# Reading a Helical Binder's Interface on a Universal Stress Protein, One Swap at a Time

The target is a bacterial universal stress protein, a member of a widespread family linked to survival under stress. The sequence used here may be one domain of it.

Target sequence: MFRHLLVPTDGSELSLAAVERAVAFAKALNARITFFYAQPDFPLPVYGEGALIDPTTPEQFRKAAQEEANTILNSAKEKASEAGVEADTDTVVSDAPADAIIDAAERHGCDLIFIASHGRSGIARLLLGSVTNKVLSHTKLPVLVYR

The binder is a minibinder of 94 residues.

Starting design: DEDEIEEIFSLLTILYGFMIDLLEQFKETDSKEQKSATLKIMKEIYKVAVKEYPKAVKLPKKSDSDNGEEYKELLEKFYKILPKFKKIIEEDEQ

Predicted starting complex, target first:
């Protein structure tokens, strides 16, 4: 019996639909949810160029990334609250989202990962994104893929 | 009661969607470990479906003419999909 879902989200259109599906799934099984977002790290300059990609400072980037994480996760938590599903949120800074997702599931004691088939890339419904493929390959937890 | 009817059929609509998705995921998964993990999800969804489906079959069939055909079609979908789940679950338990 599943009691605690990890639901990664990146704010993409498919990921937002996956939040609604995950809430319905959790309600049907009387489970709770941890919504999770892996924030990007500040990009470093490429060797040999010497120019910044953007005038944004590391501090400005970090603040904007945290604000985006808050927006994404608060929206997801609100969807759960509207349905009467208990939920909390978590976020980390990581350029390895699949590893971060698996680690978050372990840290929160989740017993199922509910994940969209792809993220922001807009891949066709039948194809899996690189993050989802890595999660499937690297965890022994049950994974439900929303397409 | 119409509210009770709507709640049960709303739940069945949700369950059917996940059962379709899980059948597809089970077929497409090559890893023995992930097939086994997918089957754990299928077993839990199946438990809920076999509990709720008979309740829906016993409900009055004349609740609302606009919804009556949708409910009938949903019950027919469940009649077809439940044996498929049962077969897959039983084959794995060998």
């Amino acid at each position: 019996m599943f009691r605690h879902l990890l639901v990664p989200t990146d704010g993409s259109e498919l990921s937002l639909a996956a939040v609604e599906r995950a809430v319905a799934f959790a309600k049907a099984l009387n489970a709770r949810i941890t919504f999770f977002y892996a924030q990007p790290d500040f990009p470093l300059p490429v060797y040999g160029e010497g120019a910044l990609i953007d005038p944004t400072t590391p501090e400005q980037f970090r603040k904007a990334a945290q604000e985006e994480a808050n927006t994404i996760l608060n929206s997801a938590k609100e969807k759960a609250s509207e349905a009467g599903v208990e939920a909390d949120t978590d976020t980390v800074v990581s350029d390895a989202p699949a590893d971060a997702i698996i680690d978050a599931a372990e840290r929160h004691g989740c017993d199922l990962i509910f994940i969209a088939s792809h993220g922001r890339s807009g891949i066709a419904r039948l194809l899996l994104g690189s993050v989802t493929n890595k999660v499937l390959s690297h965890t022994k937890l049950p994974v439900l893929v929303y397409r | 009661d119409e509210d009770e009817i709507e709640e049960i059929f709303s739940l069945l609509t949700i369950l059917y969607g996940f059962m379709i998705d899980l059948l597809e995921q089970f077929k497409e998964t090559d890893s023995k470990e992930q097939k086994s993990a997918t089957l754990k999800i299928m077993k839990e969804i199946y438990k809920v479906a076999v509990k709720e489906y008979p309740k829906a079959v016993k409900l009055p069939k004349k609740s609302d003419s606009d919804n009556g055909e949708e409910y009938k079609e949903l019950l027919e979908k469940f009649y077809k999909i439940l044996p498929k789940f049962k077969k897959i679950i039983e084959e794995d338990e060998q």

Two of the binder's helices do the touching. Helix 1 runs along the target helix that holds Arg21, Ala24, Phe25 and Ala28, and reaches the strand of Val143 to Tyr146. Its Phe18 sits among the target's Arg21, Phe25, Phe114 and Leu144, while its Asp21 and Glu28 form salt bridges with the target's Arg21 and Arg147. On helix 2, Ile41 nestles between the target's Phe2, Phe25, Leu112, Pro142 and Leu144. Near it, Gln34 and Glu44 hydrogen-bond to the target's backbone at Thr139 and Met1.

Nothing here was measured in a laboratory: the structures are computed models, and every statement about stronger or weaker binding is a prediction too.

Each round tries one or two swaps on the template, the best design so far. A swap joins the template only if the predictions favor it.

## Phenylalanine 18 to leucine, isoleucine 41 to leucine

Both swaps fall in the greasy middle of the interface. Phe18 touches the target's Arg21, Phe25, Phe114 and Leu144; Ile41 touches Phe2, Phe25, Leu112, Pro142 and Leu144. Can two leucines fill the same space?

Together they make predicted binding weaker, so the template stays as it is. Leu18 keeps all four of its neighbors, but Leu41 loses Phe25 and Pro142. The different branching of leucine may fit that pocket less well, though a paired test can't say which swap is to blame.

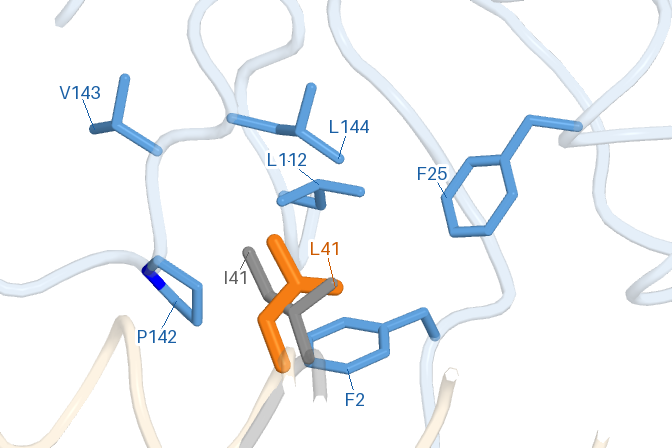
Isoleucine 41 to leucine, with the old side chain in gray, the new one in orange, and the target's Phe2, Phe25, Leu112, Pro142, Val143 and Leu144 in blue. The close-ups each come from a single predicted structure, whose polar contacts are dashed; the description keeps to bonds found in a majority of the models.

## Phenylalanine 18 to tyrosine

Now position 18 changes alone. Tyrosine keeps the aromatic ring that rests against the target's Arg21, Phe25, Phe114 and Leu144, and adds a hydroxyl. Would that extra polar group help?

Predicted binding is weaker, and phenylalanine stays. Tyr18 holds every old contact and even gains a hydrogen bond to the backbone of the target's Arg21. The likely cost is placing a polar group in a mostly greasy spot, which one new hydrogen bond may not repay.

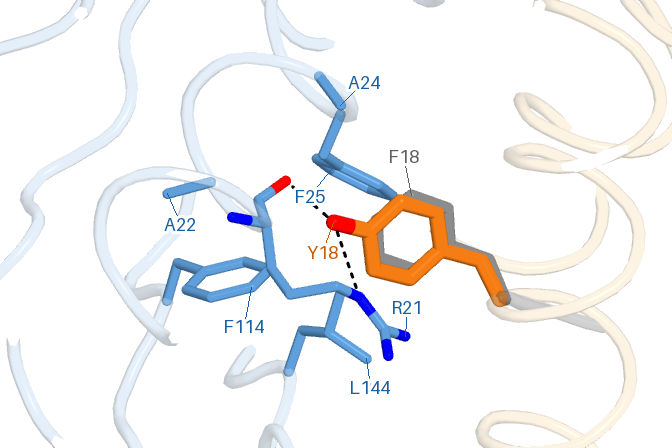
Phenylalanine 18 to tyrosine, beside the target's Arg21, Ala22, Ala24, Phe25, Phe114 and Leu144.

## Isoleucine 14 to valine, glutamate 44 to valine

Ile14, on helix 1, lies against the target's Ala24. Glu44, on helix 2, hydrogen-bonds to the backbone of Met1 and also leans on Met1 and Phe2. What happens when one side chain is trimmed and the other trades its charge for grease?

Predicted binding comes out about level, and the template is unchanged. Val14 still meets Ala24. Val44 gives up the hydrogen bond but keeps Met1 and Phe2 and adds Leu29. Greasy contact may make up for the lost polar one, although the two swaps could also be offsetting each other.

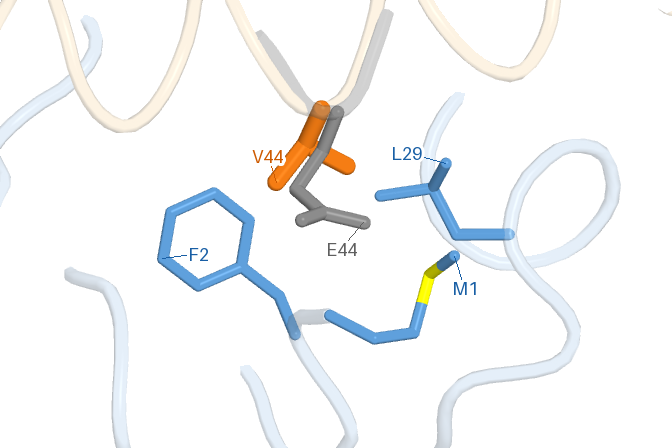
Glutamate 44 to valine, beside the target's Met1, Phe2 and Leu29.

## Glutamine 34 to glycine

Gln34 sits on helix 2, where its side chain hydrogen-bonds to the backbone of the target's Thr139. Glycine has no side chain at all. How much does the design rely on this one polar contact?

Enough to notice: predicted binding is weaker, and glutamine remains in the template. Gly34 has no lasting contact with the target. The missing hydrogen bond is the simplest explanation, though glycine also tends to loosen a helix.

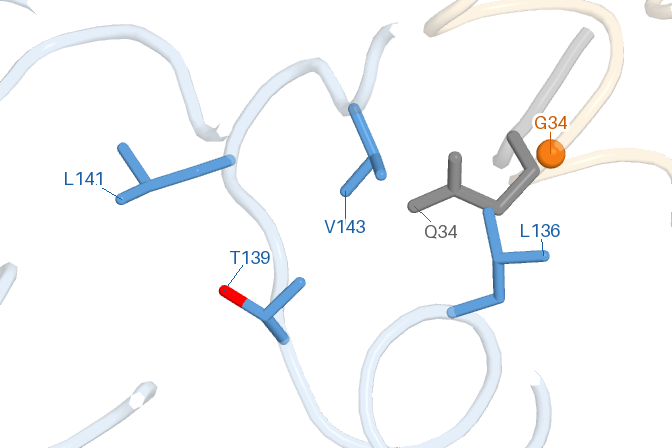
Glutamine 34 to glycine, beside the target's Leu136, Thr139, Leu141 and Val143.

## Isoleucine 41 to leucine, glutamate 52 to tyrosine

Ile41 is tested again, still surrounded by the target's Phe2, Phe25, Leu112, Pro142 and Leu144. Its partner this time is Glu52, farther along helix 2, which has no lasting contact with the target. Does leucine fare differently in this company?

The pair gives weaker predicted binding, and neither swap is kept. Leu41 holds on to Pro142 this time but again loses Phe25, and Glu44 drops its hydrogen bond to Met1. Tyr52 touches nothing on the target. The lost contacts point toward position 41, but with two swaps made at once that is only a suspicion.

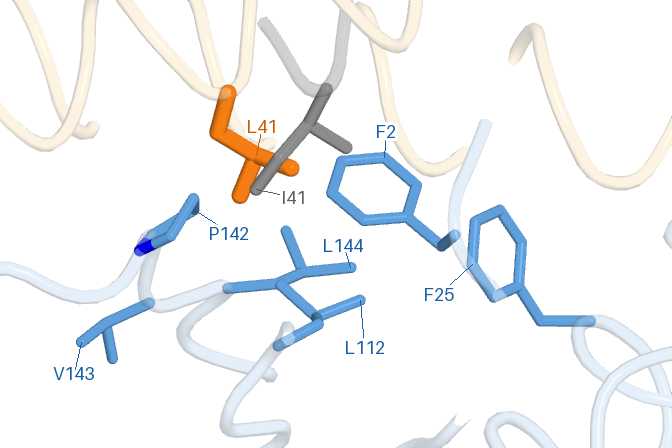
Isoleucine 41 to leucine, beside the target's Phe2, Phe25, Leu112, Pro142, Val143 and Leu144.

## Glycine 17 to glutamate

Gly17, next to Phe18 on helix 1, only grazes the target's Arg21. Glutamate would bring a negative charge close to that positive one. Is an added charge pair worth having?

On this template, predicted binding is about the same, so glycine stays. Glu17 does form a salt bridge with Arg21. The binder's Asp21 already pairs with that arginine, however, so the new bridge may be largely redundant.

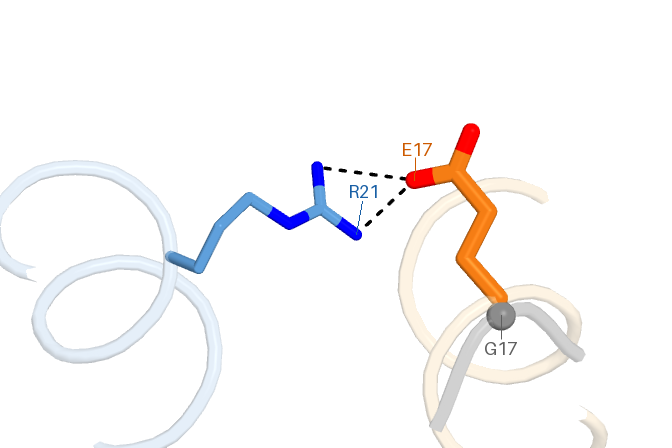
Glycine 17 to glutamate, beside the target's Arg21.

## Tyrosine 16 to threonine

Tyr16 is on helix 1 but has no lasting contact with the target. Threonine is much smaller and lacks the ring. Does a residue that doesn't touch the target matter here?

The predictions see no real difference, and the template keeps its tyrosine. Thr16 doesn't reach the target either, which fits a position that has little part in binding.

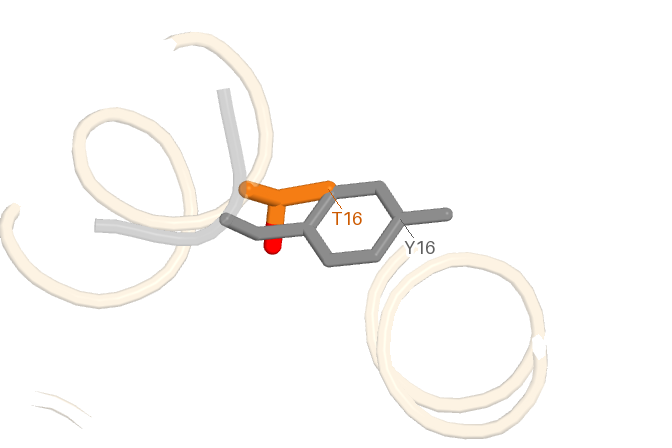
Tyrosine 16 to threonine, where no target residue is close enough to be drawn.

## Glutamine 34 to isoleucine

Back to Gln34 and its hydrogen bond to the backbone of Thr139. Isoleucine offers plenty of greasy surface but can't form that bond. Could bulk stand in for polarity?

Predicted binding is far weaker, a larger drop than glycine caused, and the swap is dropped. The model is too uncertain to show where Ile34 settles, so no new contacts can be read. A greasy side chain probably suits this spot poorly because it leaves the polar backbone nearby without a partner.

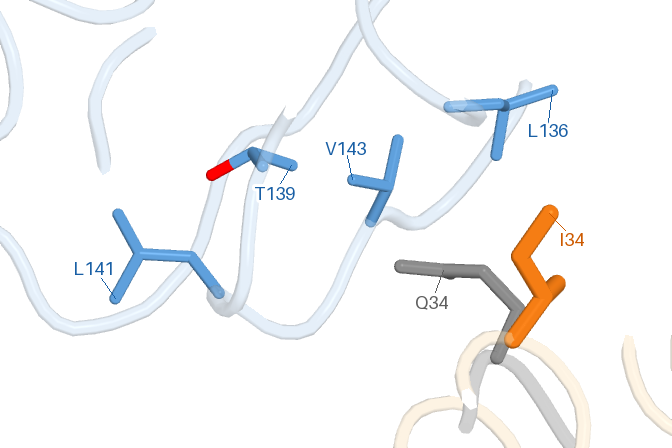
Glutamine 34 to isoleucine, beside the target's Leu136, Thr139, Leu141 and Val143.

## Leucine 11 to lysine

Leu11, near the start of helix 1, rests on the target's Ala28. Lysine would replace a greasy side chain with a long, charged one. Is this contact at the edge important?

Apparently not very: predicted binding is about level, and the template stands. Lys11 makes no lasting contact, so the touch on Ala28 is lost at no visible cost. A small alanine offers little surface to hold, which may be why.

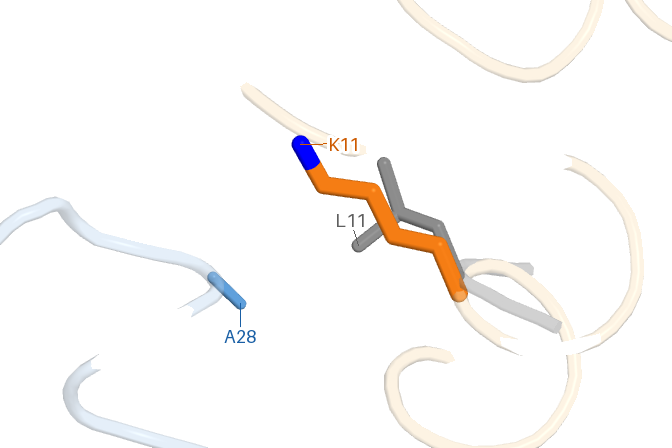
Leucine 11 to lysine, beside the target's Ala28.

## Phenylalanine 18 to tryptophan, glutamate 28 to serine

Phe18 still sits among Arg21, Phe25, Phe114 and Leu144, and Glu28 bridges to the target's Arg147. This round puts the largest aromatic at 18 and a small, uncharged residue at 28. What does the interface make of both?

Predicted binding is far weaker, and the template is left alone. Trp18 touches only Ala24 and Phe25, Ser28 touches nothing, and Glu44 loses its hydrogen bond to Met1. Tryptophan may be too large for the space, and the lost salt bridge may also hurt; the pairing hides their shares.

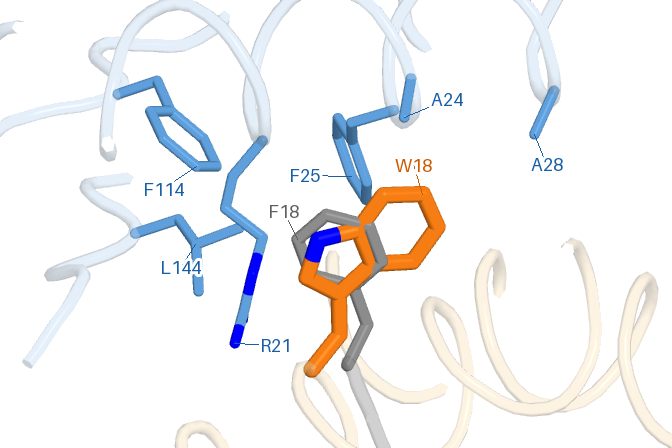
Phenylalanine 18 to tryptophan, beside the target's Arg21, Ala24, Phe25, Ala28, Phe114 and Leu144.

## Phenylalanine 18 to leucine

Leucine was tried here before, alongside a change at Ile41. Now it replaces Phe18 alone, with the same four target neighbors at stake. What does it do by itself?

Predicted binding is far stronger, and Leu18 enters the template. Strikingly, the contact list gets shorter: Leu18 rests on Phe25 and Phe114 but no longer on Arg21 or Leu144. The contacts therefore don't explain the gain. A smaller side chain without a ring may simply relieve crowding.

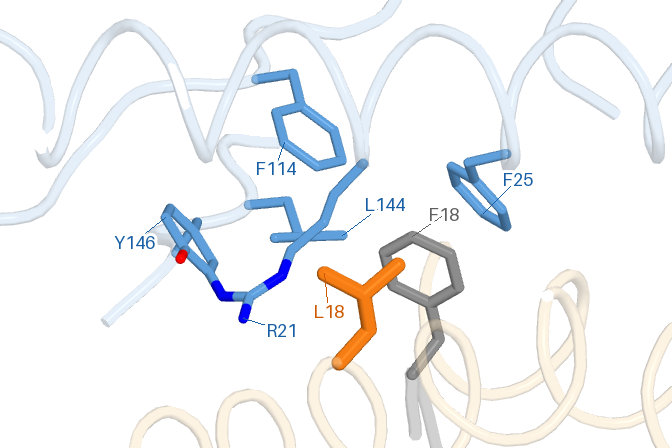
Phenylalanine 18 to leucine, beside the target's Arg21, Phe25, Phe114, Leu144 and Tyr146.

## Glutamate 44 to tryptophan, valine 48 to isoleucine

In the new template, Glu44 leans on the target's Met1 and Phe2, and Val48, one turn further along helix 2, meets Ala28. Both swaps add greasy bulk. Does more surface mean a better grip?

Not here: predicted binding is far weaker, and both swaps are discarded. Trp44 touches Met1, Phe2, Phe25 and Leu29, while Ile48 trades Ala28 for Leu29. On helix 1, Leu18 gains Leu144 as Leu22 loses it. The added bulk may push the helices out of a good fit, but which swap does the harm is unclear.

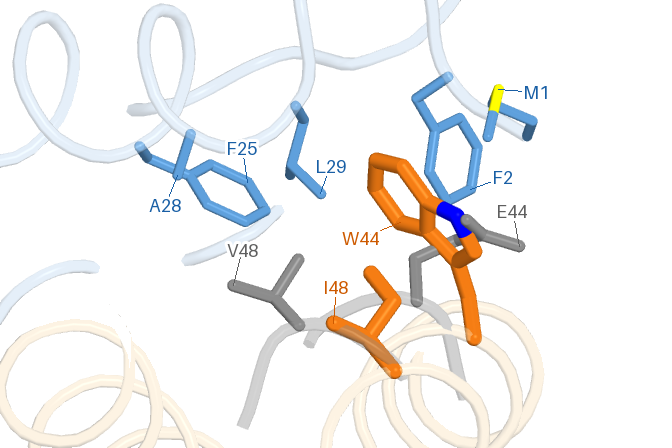
Glutamate 44 to tryptophan and valine 48 to isoleucine, beside the target's Met1, Phe2, Phe25, Ala28 and Leu29.

## Threonine 38 to phenylalanine

Thr38 is on helix 2 beside Ala37, and has no lasting contact with the target. Phenylalanine is far larger and greasier. Is this a free position, as Tyr16 seemed to be?

Predicted binding is far weaker, so threonine stays. The model can't place Phe38 with any certainty, and the contacts offer no explanation. A big ring may have no comfortable place here.

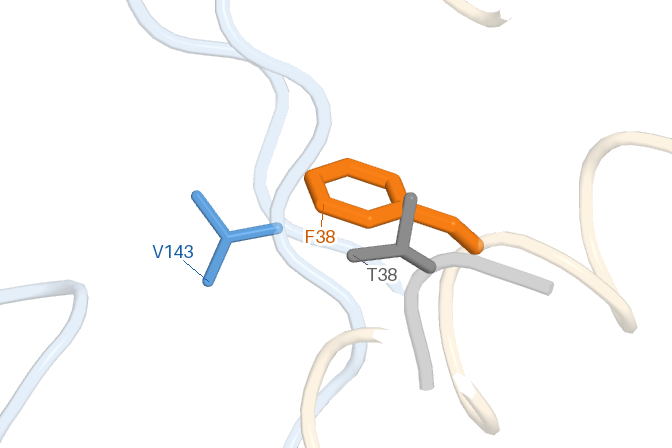
Threonine 38 to phenylalanine, beside the target's Val143.

## Aspartate 21 to leucine

In the current template, Asp21 lies against the target's Arg147 and hydrogen-bonds to its backbone. Leucine would swap the charge for grease near a strand that has greasy residues of its own. Which does the site prefer?

It prefers the charge: predicted binding is far weaker with Leu21, and the template doesn't change. The new side chain does find Leu144 and Tyr146, and several neighbors shift, with Leu18 losing Phe114. Giving up a negative charge close to the target's arginines is the likely cost.

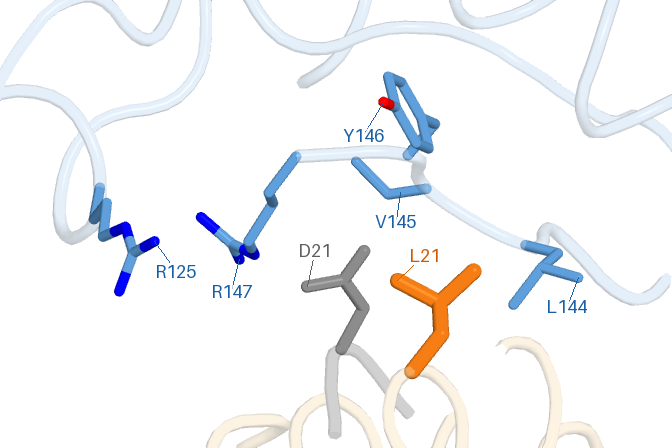
Aspartate 21 to leucine, beside the target's Arg125, Leu144, Val145, Tyr146 and Arg147.

## Leucine 18 to methionine, isoleucine 45 to leucine

Leu18 touches Phe25 and Phe114, and Ile45, on helix 2, also meets Phe25. Both replacements are greasy and similar in size. Are such gentle changes interchangeable?

Predicted binding is weaker, and the originals stay. Met18 and Leu45 keep the same target neighbors, and Asp21 even gains a salt bridge with Arg21. The contacts give no reason for the loss; subtle differences in shape are a possibility, at either position.

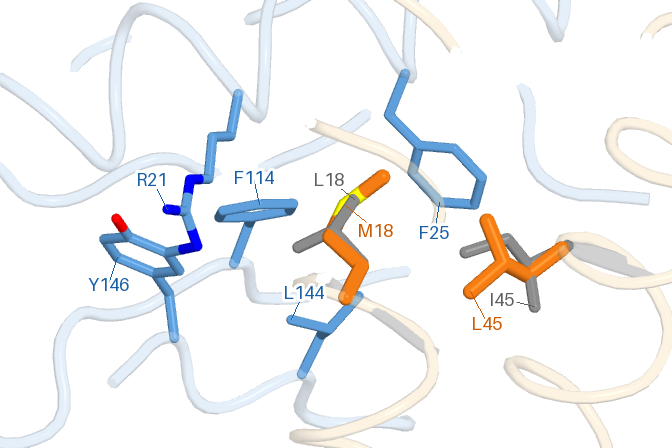
Leucine 18 to methionine and isoleucine 45 to leucine, beside the target's Arg21, Phe25, Phe114, Leu144 and Tyr146.

## Leucine 15 to glutamine

Leu15, on helix 1, comes only just within reach of the target's Phe25. Glutamine is about as long but polar. Does so faint a contact leave room for change?

It doesn't: predicted binding is far weaker, and leucine is kept. Gln15 has no lasting contact with the target. Losing one faint touch seems too little to account for so large a drop, so Leu15 may matter more for packing the binder's own helices together.

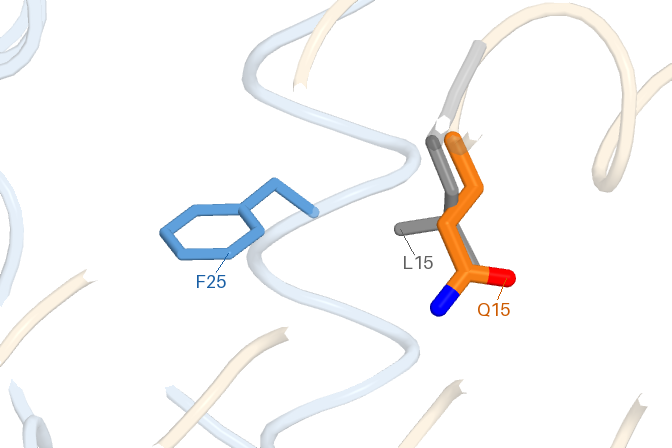
Leucine 15 to glutamine, beside the target's Phe25.

## Glycine 17 to glutamate, alanine 37 to arginine

Glu17 returns, now on the template with Leu18, where Gly17 has no lasting contact. Beside it comes a swap at Ala37, on helix 2, which rests against the target's Pro142. What can two longer, charged side chains add?

Predicted binding is stronger, and both enter the template. Glu17 forms its salt bridge with Arg21. Arg37 hydrogen-bonds to the backbone of Thr139 and Lys140 and lies along Lys140, Leu141 and Pro142, while Gln34 moves its hydrogen bond from Thr139 to Leu136. Arginine's reach probably helps, but the pair was not separated.

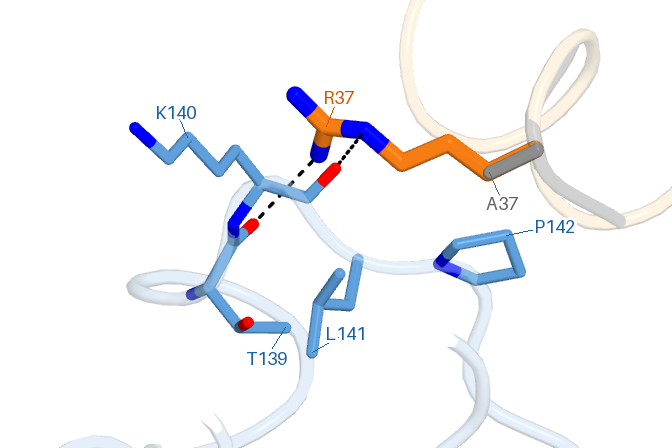
Alanine 37 to arginine, beside the target's Thr139, Lys140, Leu141 and Pro142.

## Isoleucine 41 to leucine

Finally alone, this swap is tried on the newest template, where Ile41 touches the target's Phe2, Phe25, Leu112, Pro142, Val143 and Leu144. Was it the weak partner in its earlier pairings?

Predicted binding is far weaker, and isoleucine stays. Leu41 keeps Phe2, Leu112, Pro142 and Leu144 but loses Phe25 and Val143. Contact with Phe25 has vanished each time leucine was placed here, which suggests that isoleucine's shape fits this pocket better.

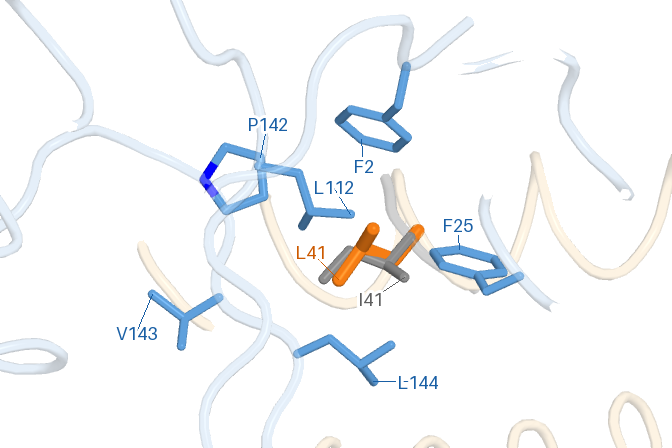
Isoleucine 41 to leucine, beside the target's Phe2, Phe25, Leu112, Pro142, Val143 and Leu144.

## The design that comes out on top

The best design is the template left by the last round. It differs from the start by Glu17, Leu18 and Arg37, and its predicted binding is far stronger. The modelled interface is a confident one.

Final design: DEDEIEEIFSLLTILYELMIDLLEQFKETDSKEQKSRTLKIMKEIYKVAVKEYPKAVKLPKKSDSDNGEEYKELLEKFYKILPKFKKIIEEDEQ

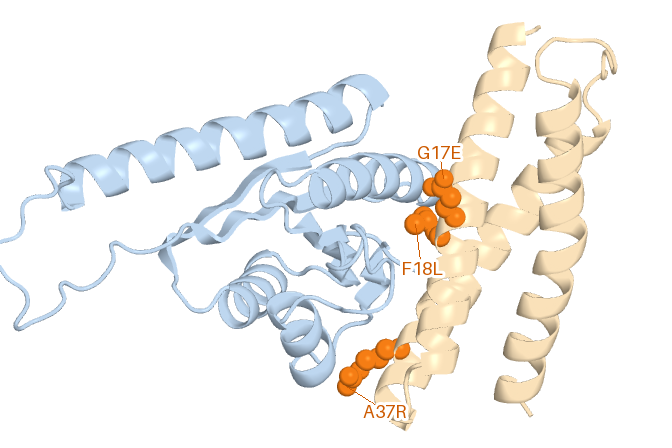
The whole final complex, with the target in pale blue, the binder in pale orange, and the side chains that differ from the start as orange spheres.

## What this target wants from a binder

The predictions favor a greasy core of carefully chosen shape. At 41, that means isoleucine, set among the target's Phe2, Phe25, Leu112, Pro142, Val143 and Leu144; leucine lost ground alone and in both pairings. At 18, leucine is the best residue tried. Tyrosine did worse than phenylalanine, and tryptophan and methionine also fell short, though each of those came with a second swap. Leu15 should stay greasy even though it scarcely meets the target.

Around that core, polar groups have particular jobs. Position 34 wants glutamine, which can hydrogen-bond to the target's backbone near Leu136 and Thr139; glycine was worse and isoleucine worse still. Position 21 wants aspartate, close to the target's arginines. Glu28 bridges to Arg147 and looks worth keeping, but it was tested only alongside tryptophan 18. Glu17 and Arg37 are favored as a pair. Glutamate alone made no difference on the starting design, which hints that arginine matters more without proving it.

Some places are forgiving. Tyr16 and Leu11 each accepted a very different residue with little predicted change, and so did Ile14 and Glu44 when both became valine. Bulk is the thing to avoid: phenylalanine at 38 was costly, as was tryptophan at 44 when joined by isoleucine at 48. The wider lesson is that counting contacts is not enough, since the swap to leucine 18 touched less of the target and was still predicted to bind far more strongly.